The target is the toxin CcdB from Alphaproteobacteria.

Target sequence: MAQFDVHRNLSGDERVPFLLDVQSPVLSSLKTRVVIPVVPLSEYPVPMSRINPVVEIAGVAYVLATTELAGAPATLLGEIVASLSDKRHDIVNAIDFLHQGY

Starting nanobody, numbered sequentially along the chain: QVKLEESGGGSVQTGGSLRLTCAASGRTSSIKAVGWFRQAPGKEREFVSGIWWNYGVTGYADSVKGRFTISRDNAKNTVDLQMNSLKPEDTAIYYCAATDRRISRFRAEDFEYWGQGTQVTVSS

This is the structural model for those sequences.
């Protein structure tokens, strides 16, 4: 389980197929992870370019719903389906924008 | 209306390369996605590669990932498909398609505008 791994969402909420793990590996022993919901592009209101990065996973476009960042029990993070570590800069910038507005 | 015209098809030996071009004309400002589909004899039309226009995000079918590259040329209003390491299984009519709809995945049923197709033949 690594930062920026994309996990299948085991909560049963079909509107949110995946959860992006954004928690630092330094905190990997915790029972919770900080996650960003990963939502299909067609199901998300018009994404804001800086706060809602758009990514492709297995031929499908998704929106990173950064404004819905939340803590989740680690048990809700299912199988890893992708890594977004190559998008670290965009993800961190979206989180910074959420908290700082710049 | 949007009109699409494919070019660049032809015959090539296994391991060869071809570059397909899709030229879009007409009312292109409303396009949300452009995709390449292909249809081999006796088979269903299948997704090959596509681009979500406003986001610069690209997608590929598993069968072509790593071998095909989709790109666009904003100056020429074209979308290109670079096809490398071609195999006999890639033999098909290749279609360019475009949609005004906001889509998450490339399904042929969601596309309103289609080119006439260009034949690609890969011999062994």

All structures and binding effects described here come from computational prediction, and none has been measured in the laboratory.

The first design, W52Y in CDR2, is predicted to destabilize the complex severely. In the starting nanobody, Trp52 packs against target Glu56, Val60 and Ala61, whereas the tyrosine variant cannot be placed on the target with confidence. A smaller, more polar ring may cover this patch less well than the indole. The starting sequence remains the baseline.

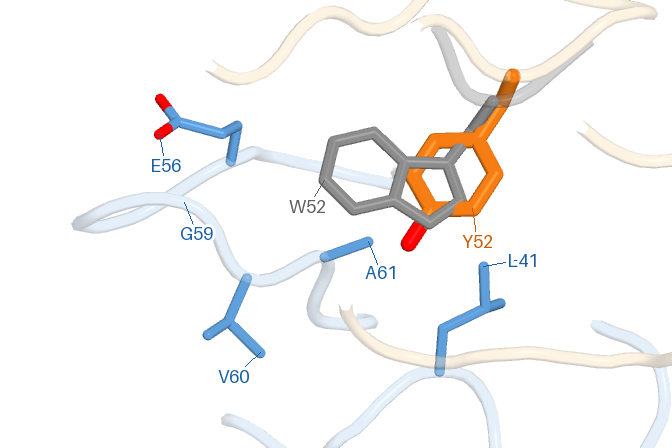
W52Y laid onto the starting pose, with the old side chain in gray, the new one in orange and target residues, including Glu56, Val60 and Ala61, in blue. These views use one predicted model apiece and draw its polar contacts as dashes; the text goes by what most predictions agree on, which may be fewer bonds.

S104R, in CDR3, is predicted to cause a large loss of stability. The hydroxyl of Ser104 hydrogen-bonds to target Ser42 and to the backbone of target Leu41 and Ser42, both in a helix, while its main chain bonds to that of target Ala61. Arginine yields no reliable pose, probably because it is too long for this close fit.

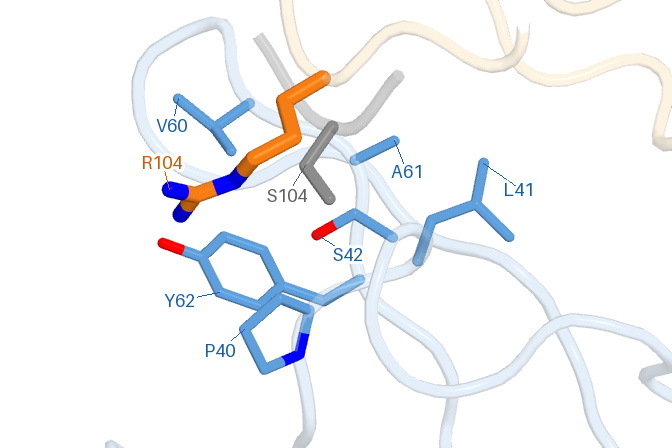
S104R beside target Leu41, Ser42 and Ala61.

R102Q, also in CDR3, is predicted to stabilize the complex. Arg102 hydrogen-bonds to the backbone of target Leu41, Tyr44 and Pro45 and packs against Leu41 and Pro45. Glutamine keeps the packing but only the bond to Pro45. The contacts alone do not explain the gain, although a neutral amide may be easier to bury beside these nonpolar residues than a charge. This design becomes the baseline.

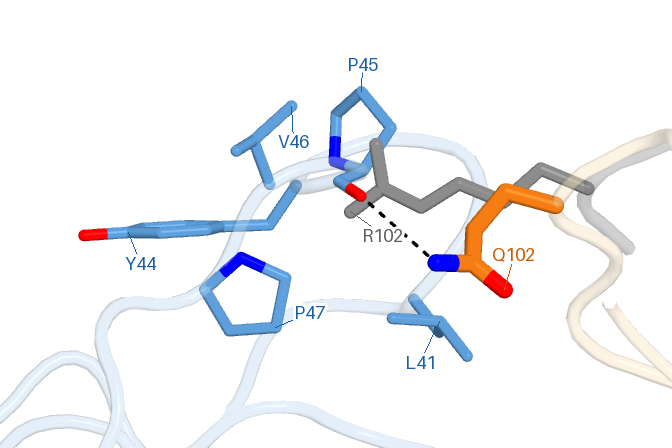
R102Q with target Leu41, Tyr44 and Pro45.

The combination W53L/G59S/D100E is predicted to stabilize the complex further. In CDR2, the nanobody's Gly59 only grazes target Glu56, whereas Ser59 packs against that strand residue and hydrogen-bonds to it. Positions 53 in CDR2 and 100 in CDR3 make no persistent target contact before or after, and Trp52 loses its packing on target Val60. The new bond is a plausible source of the gain, but this design cannot separate the effects of its mutations. All three enter the baseline.

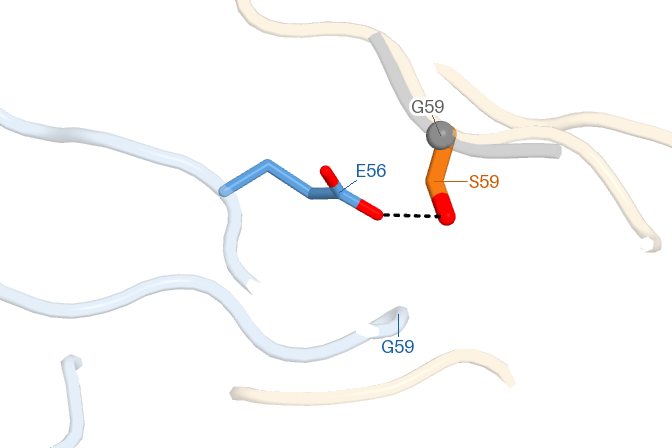
G59S with target Glu56 and Gly59.

For S59K, the prediction is strong destabilization. Lysine gives up both the bond and the packing with target Glu56 and instead lies against target Gly59, in a loop, bonding to its backbone. Although its charge complements glutamate, the long side chain appears to overshoot the partner that serine reaches. Ser59 stays.

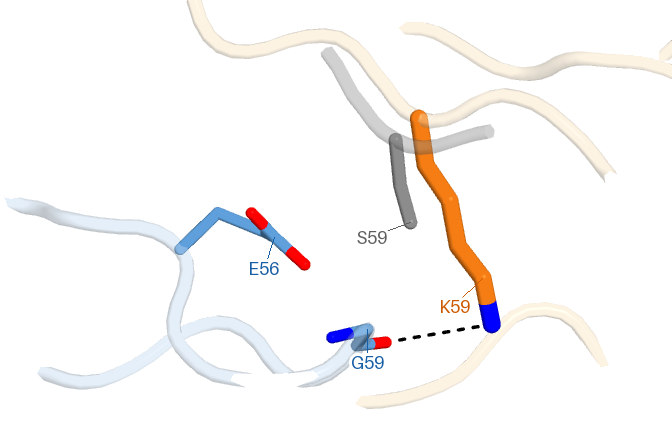
S59K near target Glu56 and Gly59.

Y55L/V57G/S59G, all in CDR2, is predicted to destabilize the complex greatly. In the baseline, Tyr55 packs against target Leu41, Pro47 and Val54, Val57 against target Val54 and Glu56, and Ser59 bonds to Glu56. The variant has no dependable pose. Trimming all three side chains probably removes too much contact surface, and the glycines may loosen the loop, but the individual costs are unresolved. The baseline is kept.

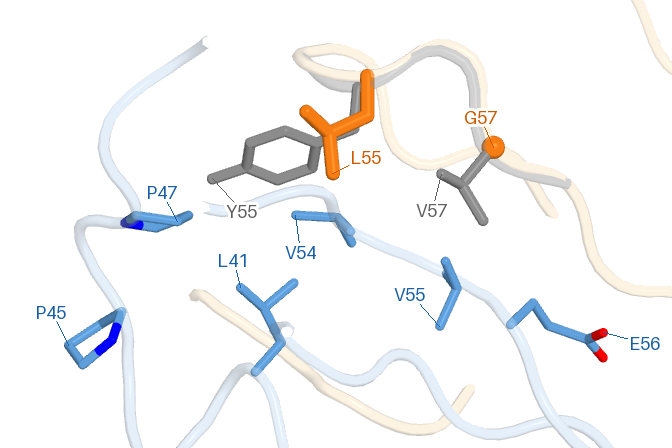
Y55L and V57G laid onto the baseline pose, near target Leu41, Pro47, Val54 and Glu56.

With E112D in CDR3, predicted stability is essentially unchanged. Neither residue makes a lasting contact with the target, and the mutation preserves the charge while shortening the side chain by one carbon. The baseline retains Glu112.

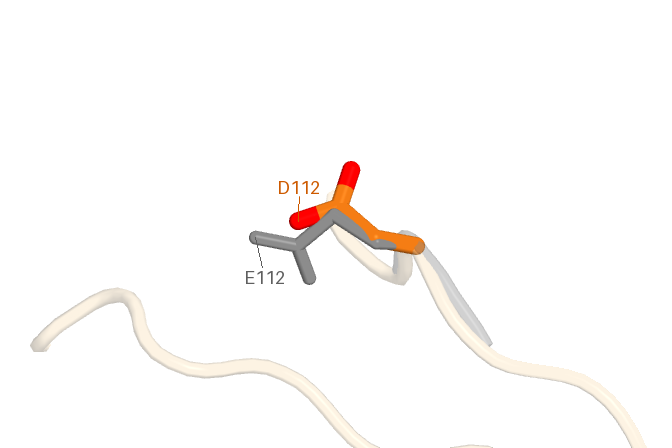
E112D, with no target residue close enough to be shown.

Y55M/S59R/Q102I is predicted to destabilize the complex substantially. It replaces the ring that rests on target Leu41, Pro47 and Val54, the hydroxyl that bonds to target Glu56 and the amide that bonds to target Pro45. No trustworthy pose emerges. Arginine may share the length problem of lysine at position 59, but any of the mutations could be responsible, and none is adopted.

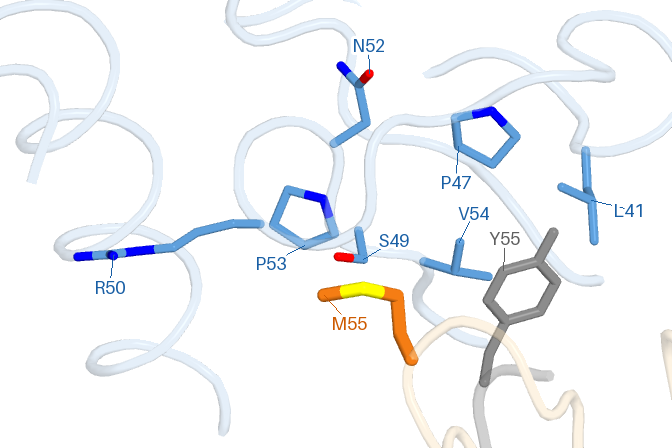
Y55M among target residues including Leu41, Pro47 and Val54.

S104L is predicted to destabilize the complex. Leucine keeps the main-chain bond to target Ala61 and packs against target Leu41 and Ser42, but it cannot form the hydroxyl's hydrogen bonds. Nearby, the nanobody's Gln102 loses both its bond and its packing with target Pro45, suggesting that the added bulk displaces part of CDR3. Ser104 is retained.

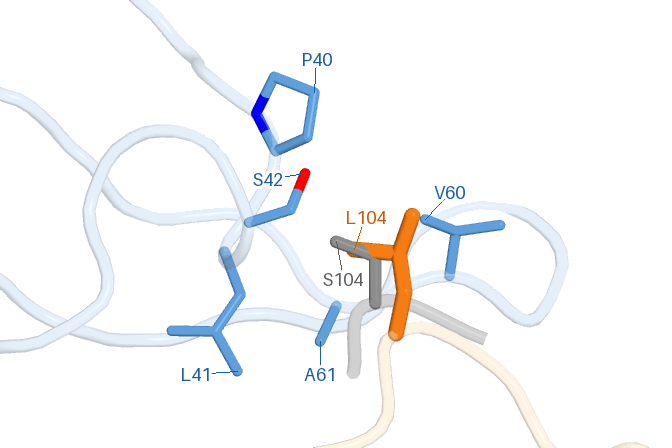
S104L next to target Leu41, Ser42 and Ala61.

F111L, in CDR3, is predicted to make the complex more stable. Neither phenylalanine nor leucine touches the target consistently, so the contacts offer no explanation. An indirect effect on how the loop sits against the nanobody's own framework is possible. The mutation joins the baseline.

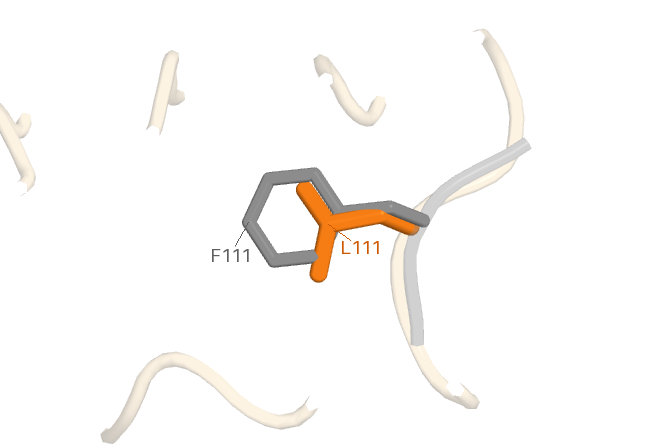
F111L, with no target residue within drawing range.

Y55F leaves the predicted stability about the same. Phenylalanine packs against target Leu41, Pro47 and Val54 just as tyrosine does. The ring therefore seems to supply the useful contact with this hydrophobic patch, with little help from the hydroxyl. Tyr55 remains in the baseline.

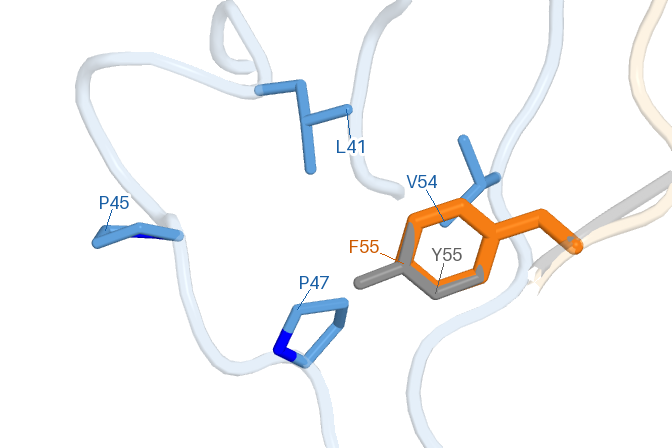
Y55F against target Leu41, Pro47 and Val54.

The design carrying S104I is predicted to destabilize the complex. Isoleucine packs against target Leu41, Ser42 and Val60 and preserves the main-chain bond to target Ala61. As with leucine, however, the hydroxyl's bonds disappear and Gln102 disengages from target Pro45. Together with the arginine result, this suggests that the site suits a small polar residue and that extra packing does not compensate. The baseline keeps serine.

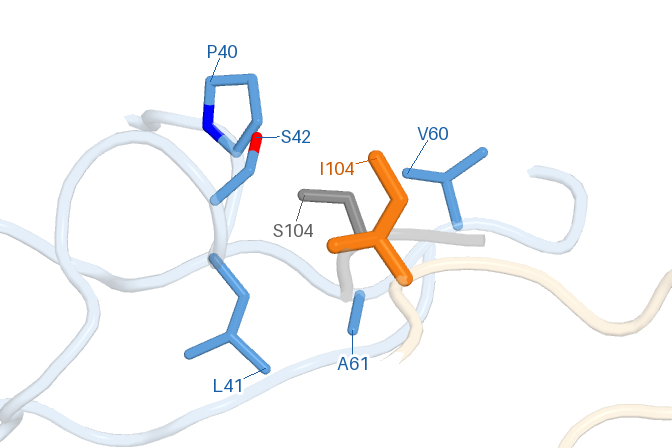
S104I with target Leu41, Ser42, Val60 and Ala61.

R105P, in CDR3, is predicted to destabilize the complex sharply. Arg105 packs against target Val60, and the proline variant has no well-defined placement. Besides removing that side chain, proline restricts the backbone next to Ser104, which could disturb its pairing with target Ala61. These explanations cannot be told apart here, and Arg105 stays.

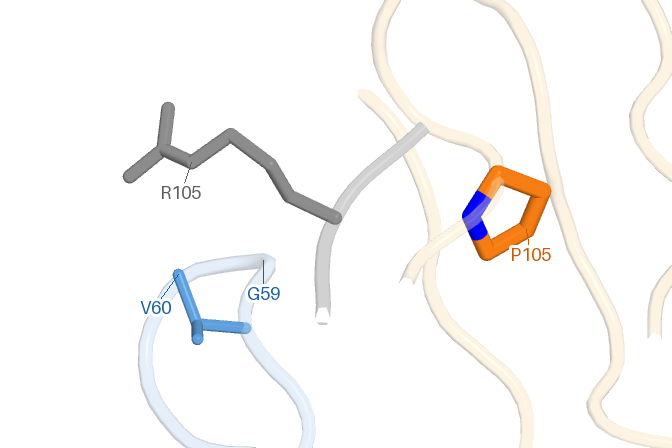
R105P laid onto the baseline pose, beside target Gly59 and Val60.

V57R, in CDR2, brings a large predicted destabilization. Valine packs against both Val54 and Glu56 on a target strand. Arginine still touches Val54 and adds a bond to its backbone, but it loses Glu56, and the nanobody's Ser59 also loses its bond and packing there. The larger residue seems to pull this part of the loop away from the glutamate, so the baseline keeps Val57.

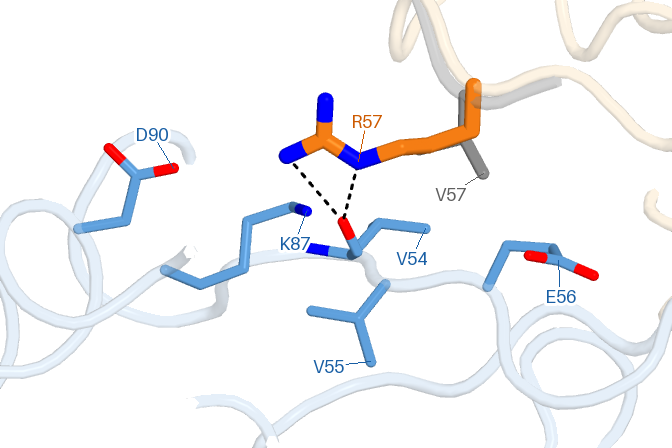
V57R near target Val54, Val55 and Glu56.

Q102M is predicted to destabilize the complex. Methionine is close to glutamine in size and still packs against target Leu41, but both the packing and the backbone bond with target Pro45 are lost. Arginine and glutamine each make that bond, suggesting that a side-chain donor holds this position against the target loop. Gln102 is kept.

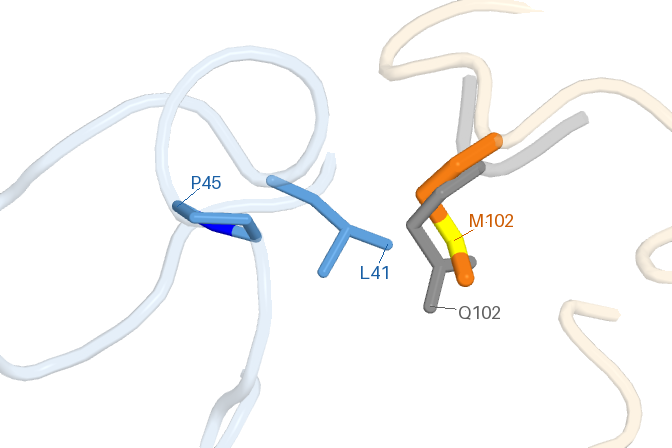
Q102M beside target Leu41 and Pro45.

For Y55I, the model predicts a less stable complex. Isoleucine maintains packing with target Leu41 and Val54 but no longer reaches Pro47. Since phenylalanine preserves both that contact and the predicted stability, the patch appears to need the span of an aromatic ring as well as hydrophobicity. The baseline is unchanged.

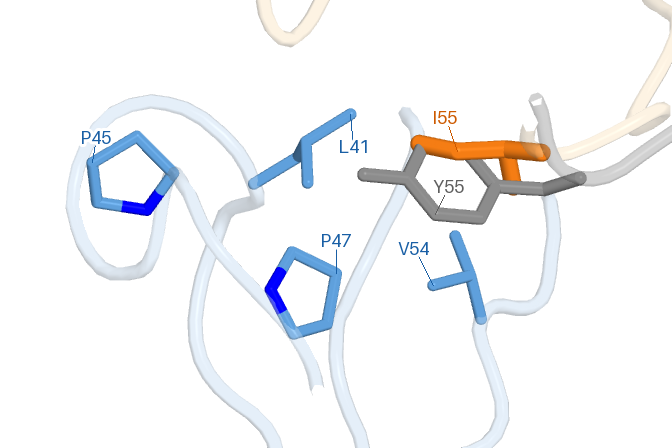
Y55I with target Leu41, Pro47 and Val54.

The best design overall carries W53L/G59S/D100E/R102Q/F111L. It is predicted to form a far more stable complex than the starting nanobody, and its interface is modelled with confidence.

Final sequence: QVKLEESGGGSVQTGGSLRLTCAASGRTSSIKAVGWFRQAPGKEREFVSGIWLNYGVTSYADSVKGRFTISRDNAKNTVDLQMNSLKPEDTAIYYCAATERQISRFRAEDLEYWGQGTQVTVSS

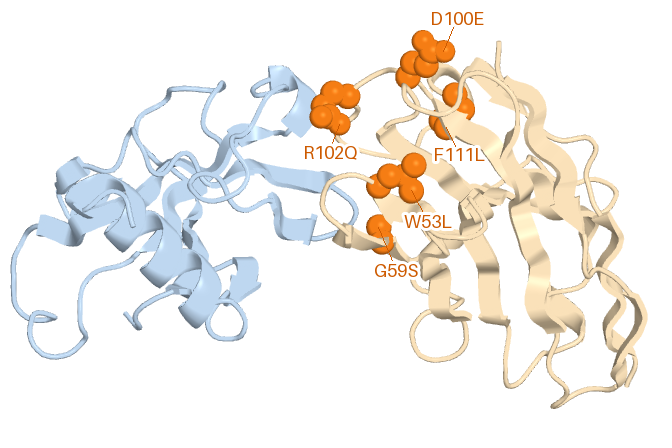
The whole final complex, with the target in pale blue, the nanobody in pale orange and the side chains that differ from the start as orange spheres.

Against this CcdB surface, the predictions favor a binder whose CDR2 combines aromatic packing with short side chains along the target strand. Trp52 covers target Leu41, Glu56 and Ala61 in the final model, and tyrosine is a poor substitute. Position 55 suits either tyrosine or phenylalanine, spanning target Leu41, Pro47 and Val54. Compact Val57 rests on target Val54 and Glu56, and Ser59 bonds to Glu56, although its benefit over glycine is not isolated.

In CDR3, the predictions favor a neutral hydrogen-bond donor, glutamine, at position 102 facing the backbone of target Pro45. They also favor a small hydroxyl at 104 for target Leu41 and Ser42, with the main chain paired to target Ala61, and Arg105 against target Val60. Away from the contacts, leucine is preferred to phenylalanine at 111 for reasons that remain unclear. The changes to avoid, on these predictions, are long basic side chains at 57, 59 or 104, aliphatic replacements for the ring at 55 or the polar groups at 102 and 104, and proline at 105.